The target is toxin HicA from the Patescibacteria group.

Target sequence: MGTKHKLFGSLTLFEALMKLGFSTDEHQKGSHVKLYPPKSHKIPKGVMPFQIVQIGKKQFDRHECSRYISELVQKGFDRKKIKEAIEQCK

Starting nanobody: EVQLVESGGGLVQPGRSLTLSCAASGSSSRLDVDGWYRQAPGKQRELVAAILSDNTRYADSVKGRFTISRDNAKNSIYLQMNSLRPEDTALYYCARRESFRIGAIYWGQGTQVTVSS

Predicted structure:
């Protein structure tokens, strides 16, 4: 829903997450990597404390883009700020 | 710490090609986001191309003409610039955003590209 007008890919998402304060803390291999929110960010109870990102996608489809945004909102990030970060990395 | 050194700039005629190189030293990760930026006189620094693993992104003004690539073994980043135009004239910078550190961007000192008759 939040990305109906414009889709994004792995590079844009990865950079947007860095702007939101996410980081890696280990060397990872494969197509799926974990990014951790900044320590100052409180993760709601029962929510996965990291975001998994598929690397190597030139562009995610509509459902994938919506899912990524929804997962970040579930982690307590503001939908507007998520969309702004994504737009700034295009 | 990461250090970046650009090379390959110069004066060329419109329509010609140049290859810029960026030698990185220090630590690296395949999850770092590398890029080329440029700044023309009186303008703001702008993204030209970025690369993460095999994913690339280009400014609209250079799509189809420029190609970014990365050689992990040499810890080097390249920008192939074809069909150069006078408006490509700028100081070109290599940059690396470390995935390990929030907001840690390393910049080179820049290499000048001048496209003129």
């Amino acid at each position: 829903m939040g990305t109906k007008h414009k889709l994004f890919g792995s590079l844009t998402l990865f950079e947007a997450l860095m702007k939101l304060g996410f980081s890696t803390d280990e060397h990872q291999k494969g197509s799926h990597v974990k990014l951790y929110p900044p320590k100052s960010h409180k993760i709601p109870k029962g929510v996965m404390p990291f975001q998994i990102v598929q690397i190597g996608k030139k562009q995610f489809d509509r459902h994938e883009c919506s899912r990524y945004i929804s997962e970040l909102v579930q982690k307590g990030f503001d939908r507007k700020k998520i969309k702004e970060a994504i737009e700034q990395c295009k | 710490e990461v250090q970046l050194v650009e090379s390959g700039g110069g004066l060329v005629q419109p329509g010609r090609s140049l290859t810029l190189s960026c030698a990185a030293s220090g630590s690296s990760s395949r999850l770092d986001v590398d890029g080329w930026y440029r700044q023309a006189p009186g303008k703001q620094r702008e993204l030209v191309a970025a690369i993460l693993s095999d994913n690339t992104r280009y400014a609209d003004s250079v799509k189809g003409r420029f190609t970014i690539s990365r050689d992990n073994a040499k810890n080097s980043i390249y920008l192939q610039m074809n069909s150069l135009r006078p408006e490509d004239t700028a100081l070109y910078y290599c940059a690396r955003r470390e995935s390990f550190r929030i907001g840690a961007i390393y910049w080179g000192q820049g290499t000048q590209v001048t496209v003129s008759s």

Every structure and binding outcome here is a computational prediction, and none comes from an assay.

The first design puts aspartate in place of the binder's Asn55, in CDR2 (numbering runs sequentially along each chain). The asparagine rests against target Leu11 and hydrogen-bonds to the backbone of target Lys57. Predicted binding is on par with that of the parent, meaning the best design so far, and the swap is not kept. Aspartate engages target Gly56 instead, while binder Arg57 loses its hydrogen bond to target Lys90. The changes seem to cancel out.

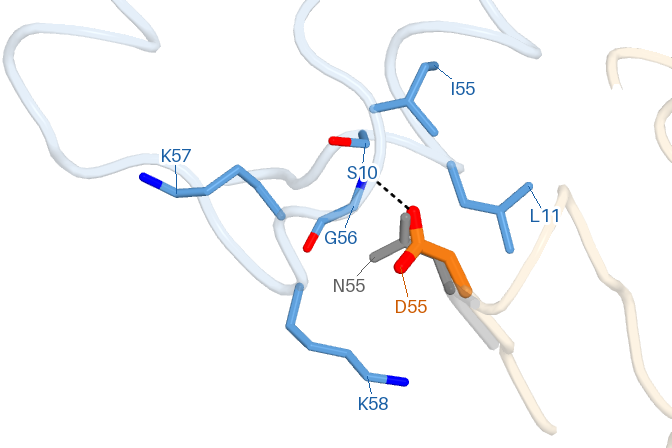
Aspartate (orange) in place of Asn55 (gray), with target residues including Leu11, Gly56 and Lys57 in blue. In every panel, a dashed line is a polar contact in that particular model; only those that persist from model to model count as bonds in the text.

Next comes isoleucine in place of Leu52, a CDR2 residue nestled against target Leu11 and Phe14. Computed binding comes out far weaker than for the parent. The variant cannot be placed reliably on the target, so its contacts are unknown. Isoleucine is the same size as leucine but branches closer to the backbone, which suggests that this hydrophobic patch is sensitive to shape.

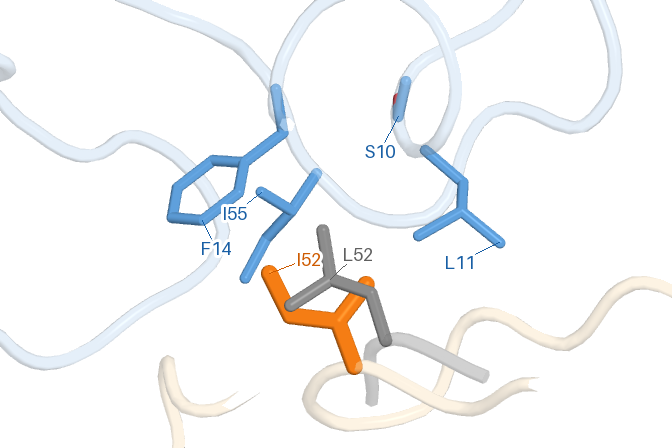
Isoleucine in place of Leu52, with target Leu11, Phe14 and Ile55.

In CDR3, histidine goes in place of Ile102, which touches target Gly21. Against the parent, the predicted outcome is a wash, and isoleucine stays. Histidine hydrogen-bonds to the Gly21 backbone and meets target Ser23, while binder Arg57 loses its packing against target Cys89. This target loop apparently accepts a polar neighbour about as readily as a hydrophobic one.

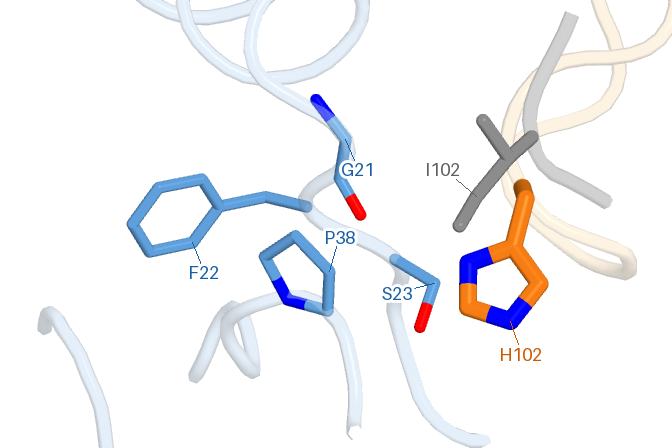
Histidine in place of Ile102, with target Gly21, Ser23 and Pro38.

Leucine in place of Ser99 alters a CDR3 residue that touches target Phe14 and hydrogen-bonds to target Thr24 through both backbone and side chain. If tested, this design is expected to come out behind the parent. No dependable bound structure emerges. Leucine lacks the hydroxyl, and its bulk may also hinder the close approach of the two backbones.

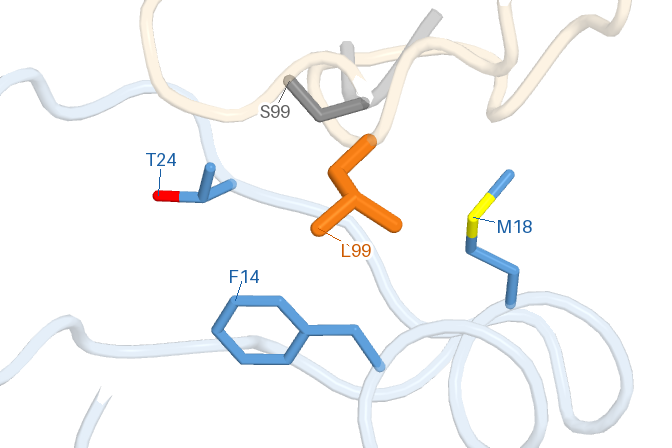
Leucine in place of Ser99, with target Phe14, Met18 and Thr24.

The next swap is lysine in place of Arg57 in CDR2. The arginine forms a salt bridge with target Glu15 and lies against target Cys89 and Lys90, hydrogen-bonding to their backbones. The variant is expected to surpass the parent, and it becomes the new parent. Lysine keeps the salt bridge and the Cys89 hydrogen bond, gives up Lys90, and settles against target Leu11. Its slimmer, flexible chain may fit this helix better while delivering the same charge.

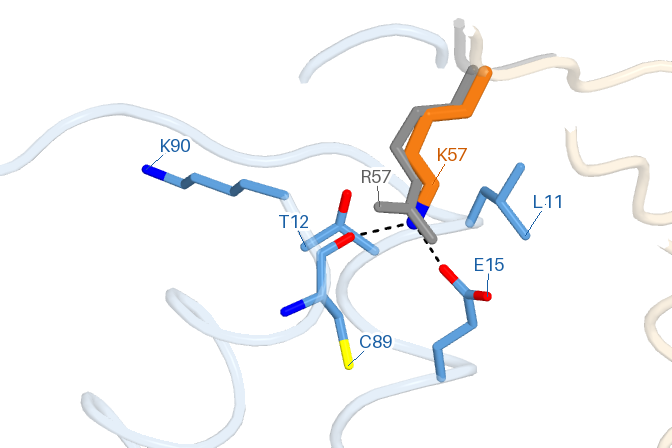
Lysine in place of Arg57, with target Leu11, Glu15, Cys89 and Lys90.

On that background, phenylalanine goes in place of Leu31, a CDR1 residue in contact with target Thr24 and Val33. This variant's modelled binding is far weaker than the parent's, and its position on the target is uncertain. Both residues are hydrophobic, but a rigid aromatic ring is probably too large for the space that leucine fills.

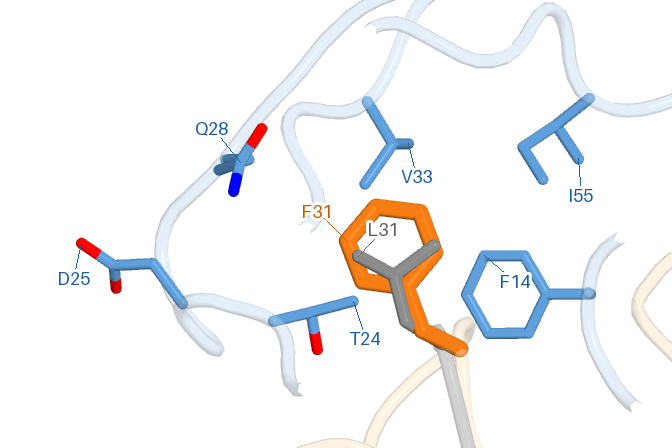
Phenylalanine in place of Leu31, with target Phe14, Thr24 and Val33.

Arginine in place of Phe100 changes a CDR3 residue that, in the current parent, leans on target Glu26. Predicted binding comes out stronger, and the swap is carried forward. Arginine lies against target Thr24, and binder Asn55 gains a hydrogen bond to the backbone of target Ile55. A positive charge plausibly suits a target loop bearing Asp25 and Glu26, although no salt bridge appears.

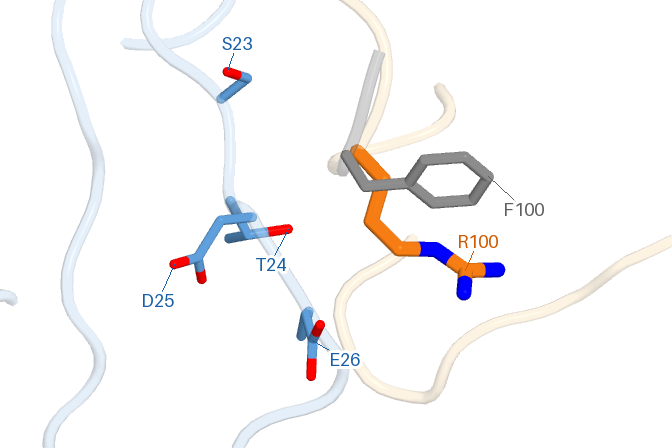
Arginine in place of Phe100, with target Thr24, Asp25 and Glu26.

Asparagine then goes in place of the binder's Lys57, which touches target Leu11, pairs with Glu15, and hydrogen-bonds to Thr12 and the Cys89 backbone. Relative to the parent, the computed outcome is a large loss. Asparagine only grazes Leu11 and Thr12. Binder Arg97 picks up a salt bridge to Glu15 and binder Ser99 meets target Met18, but these apparently cannot replace a long, charged side chain at position 57.

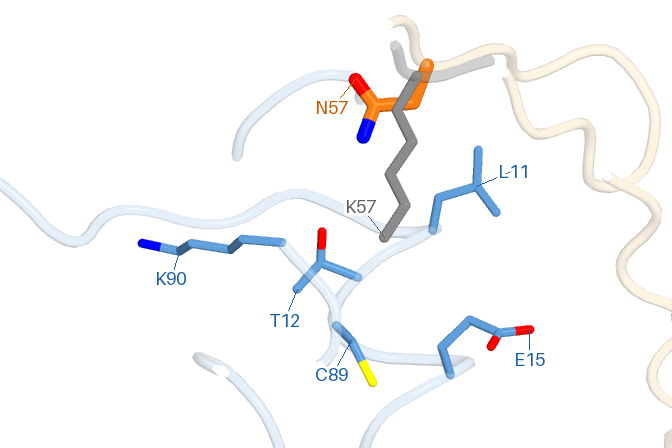
Asparagine in place of binder Lys57, with target Leu11, Thr12, Glu15 and Cys89.

Another design puts valine in place of the same Lys57, the partner of target Leu11, Thr12, Glu15 and Cys89. It is predicted to come out far behind the parent, so lysine stays. There is no trustworthy model of the complex, but a short hydrocarbon cannot form a salt bridge. Hydrophobic character near Leu11 seems insufficient by itself.

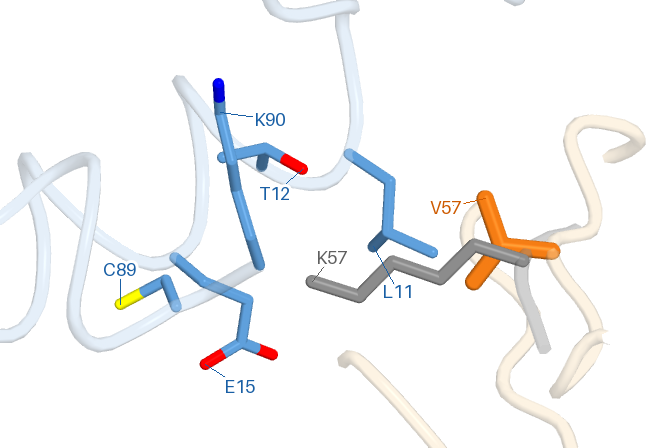
Valine in place of binder Lys57, with target Leu11, Thr12, Glu15 and Cys89.

Also in CDR2, aspartate goes in place of Ser53, which only brushes target Ile55. The variant is expected to bind better than the parent and takes over that role. Aspartate makes fuller contact with Ile55, and binder Arg100 reaches target Asp25. Meanwhile, binder Val33 and Ser99 lose touch with target Leu11 and Phe14, respectively. The interface may have resettled slightly, though the contacts do not explain why an acidic residue helps.

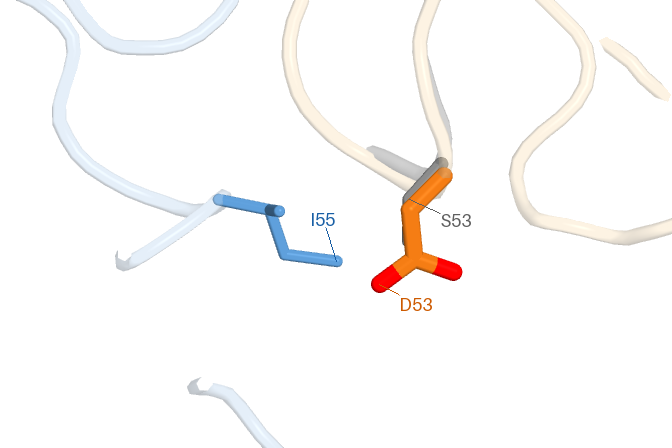
Aspartate in place of Ser53, with target Ile55.

Histidine in place of Arg30 changes a CDR1 residue that lies along target Lys29 and hydrogen-bonds to the backbones of target Gln28 and Gly30. The variant's predicted binding is weaker than the parent's. Histidine retains only the Gln28 bond, and binder Leu52 loses contact with target Ile55. The shorter ring probably cannot span this loop as arginine does.

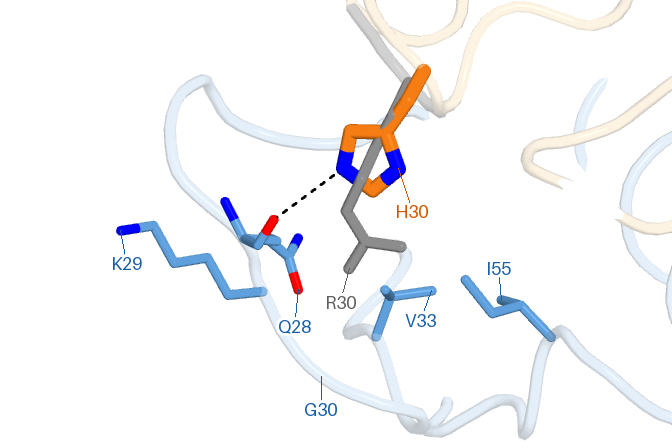
Histidine in place of Arg30, with target Gln28, Lys29 and Gly30.

Back in CDR3, phenylalanine goes in place of Ser99, whose packing and hydrogen bonds now centre on target Thr24. Modelled binding comes out far weaker than for the parent. The ring touches target Thr24 and Glu26, but the hydrogen bonds vanish, and binder Arg100 and Ile102 part from target Asp25 and Pro38, respectively. As with leucine, a bulky side chain seems a poor substitute for a small polar one.

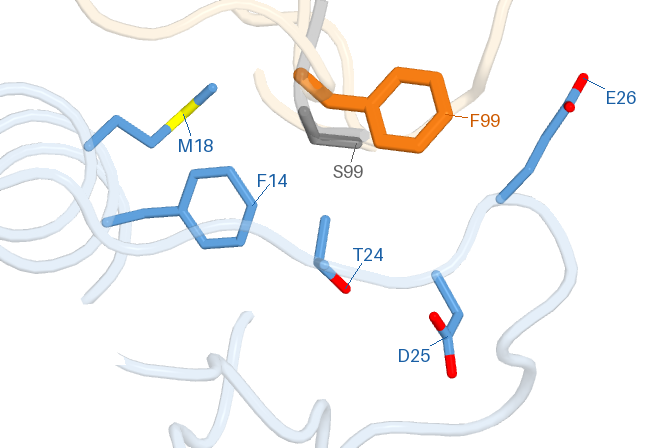
Phenylalanine in place of Ser99, with target Thr24, Asp25 and Glu26.

Tyrosine in place of Thr56 alters a CDR2 residue whose backbone and side chain both hydrogen-bond to target Lys58. Compared with the parent, the predicted result is a large loss. Tyrosine makes neither bond and has only glancing contact with target Leu11. It still carries a hydroxyl, but presumably too far from the backbone to do the same job.

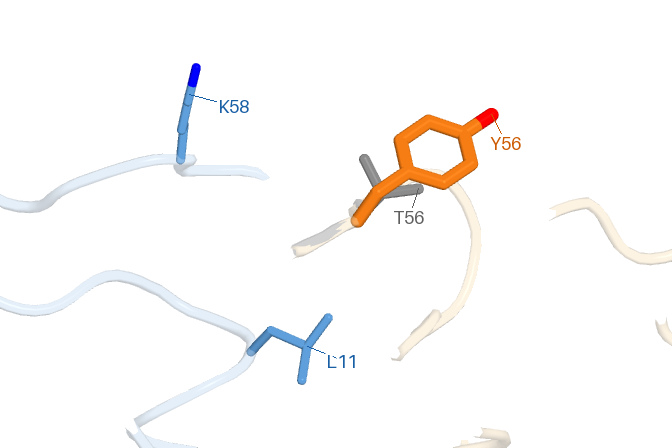
Tyrosine in place of Thr56, with target Leu11 and Lys58.

The next design has tryptophan in place of the binder's Leu52, which in this parent sits among target Leu11, Phe14 and Ile55. In a test, it would be expected to trail the parent by a wide margin. Its binding mode is unresolved. The large indole likely overfills the site and, together with the isoleucine result, points to a close fit around leucine.

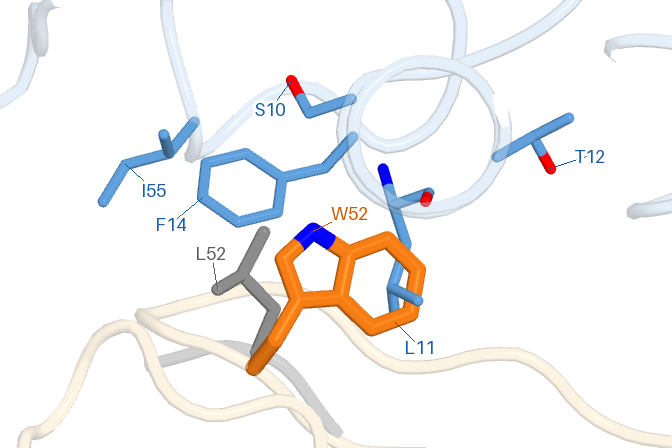
Tryptophan in place of Leu52, laid onto the parent's pose, with target Leu11, Phe14 and Ile55.

Isoleucine goes in place of Leu31 in CDR1, where the leucine now rests on target Val33. The variant is expected to fall far short of the parent. Isoleucine touches target Thr24, Gln28 and Val33, but binder Ser99 loses part of its hydrogen bonding to Thr24, and binder Arg100 leaves target Asp25. Branching near the backbone may disturb the neighbouring CDR3 contacts, so touching more of the target need not mean a better fit.

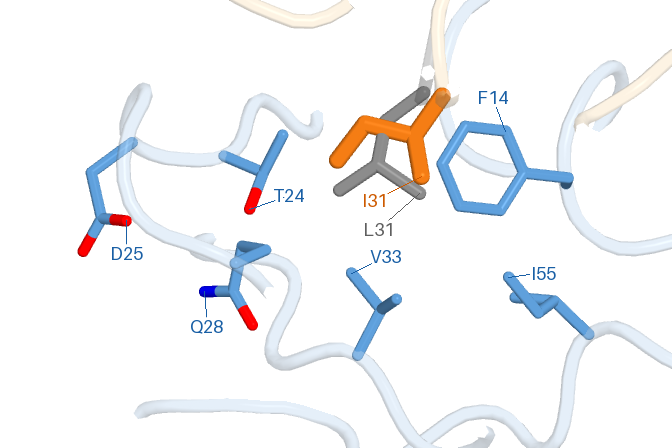
Isoleucine in place of Leu31, with target Thr24, Gln28 and Val33.

Tyrosine in place of Asn55 revisits a CDR2 residue that now hydrogen-bonds to the backbones of target Ile55 and Lys57. Computed binding for this variant is weaker than the parent's. The ring lies against target Ile55 and Gly56 without those bonds, and binder Thr56 loses its side-chain bond to target Lys58. Since aspartate bonds to this loop and is tolerated, a compact hydrogen-bonding residue appears to suit the position.

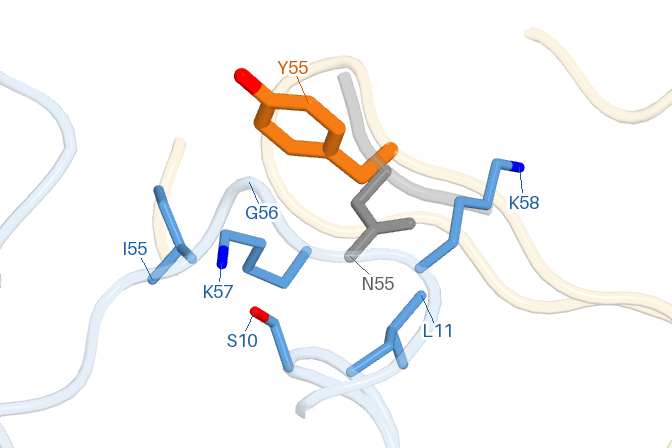
Tyrosine in place of Asn55, with target Ile55, Gly56, Lys57 and Lys58.

Methionine goes in place of the binder's Val33, a CDR1 residue touching target Phe14 and Glu15. Predicted binding comes out about equal to the parent's, and valine stays. Methionine keeps both contacts and adds target Leu11, which binder Asn55 also gains and binder Ala50 loses. Binder Arg97 forms a salt bridge with Glu15 but comes close to the like charge of target Lys19. The gains and costs plausibly balance.

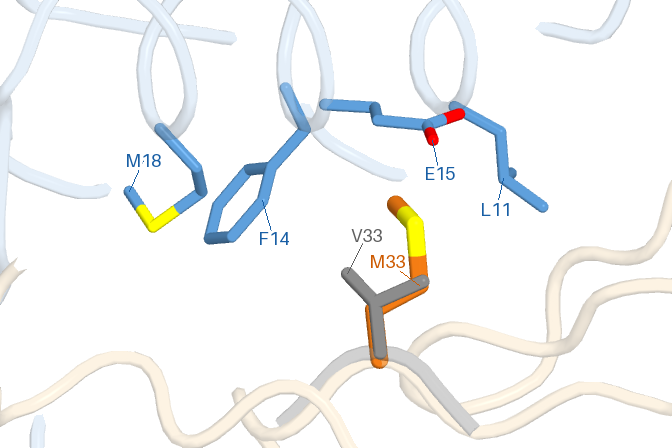
Methionine in place of binder Val33, with target Leu11, Phe14 and Glu15.

Glycine in place of Arg30 returns to the CDR1 residue that contacts target Gln28, Lys29 and Gly30. Set against the parent, the modelled outcome is a large loss. Glycine makes no lasting contact, and binder Ala50, Leu52 and Asn55 shed contacts with target Leu11 or Ile55, although binder Val33 and Ser99 regain target Leu11 and Phe14, respectively. Along with the histidine result, this suggests that arginine's reach helps anchor the wider interface.

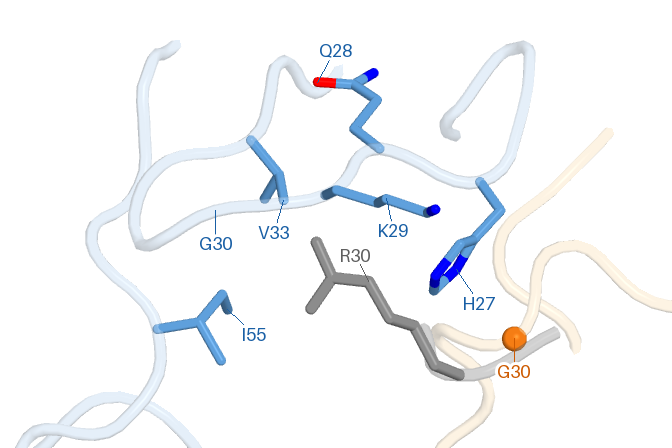
Glycine in place of Arg30, with target Gln28, Lys29 and Gly30.

Beside it in CDR1, leucine goes in place of Ser29, which just skims target His27. This design is predicted to come out behind the parent. Leucine finds no consistent partner, and binder Arg100 loses contact with target Asp25. The local contacts do not explain the drop, though a change in the shape of CDR1 is possible.

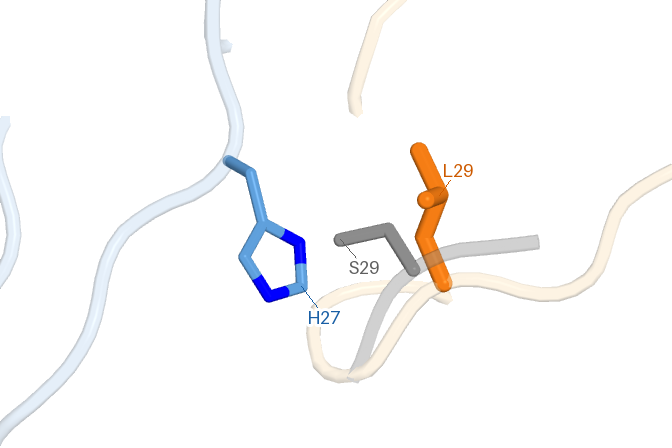
Leucine in place of Ser29, with target His27.

The best design overall carries aspartate in place of Ser53, lysine in place of Arg57 and arginine in place of Phe100. It is predicted to bind far better than the starting nanobody, and its interface is modelled with confidence.

Final sequence: EVQLVESGGGLVQPGRSLTLSCAASGSSSRLDVDGWYRQAPGKQRELVAAILDDNTKYADSVKGRFTISRDNAKNSIYLQMNSLRPEDTALYYCARRESRRIGAIYWGQGTQVTVSS

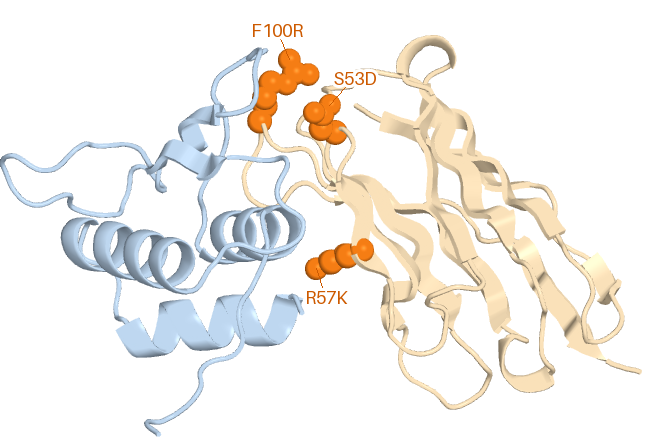
The whole final complex, with the target in pale blue, the binder in pale orange and the side chains that differ from the start as orange spheres.

Against HicA, the predictions favor a closely fitted hydrophobic centre. Binder Val33, Ala50 and Leu52 together cover target Leu11, Phe14 and Ile55, while binder Leu31 meets target Val33. Leucine is preferred at binder positions 31 and 52 over both isoleucine and the aromatic residues tried, whereas position 33 also accepts methionine.

Around that centre, they favor long, positive side chains on the binder: Arg30 for the backbone of target Gln28 and Gly30, Lys57 for target Glu15 and Leu11, and Arg100 beside target Asp25 and Glu26. Small polar residues suit the places where the binder closely approaches target loops, with Ser99 at target Thr24 and Asp53, Asn55 and Thr56 along the target stretch from Ile55 to Lys58. Binder position 102 is more forgiving, taking isoleucine or histidine.

The predictions argue against shortening the binder's side chains at 30 or 57, putting leucine at 29, or trading the hydrogen bonds at 55, 56 or 99 for bulk.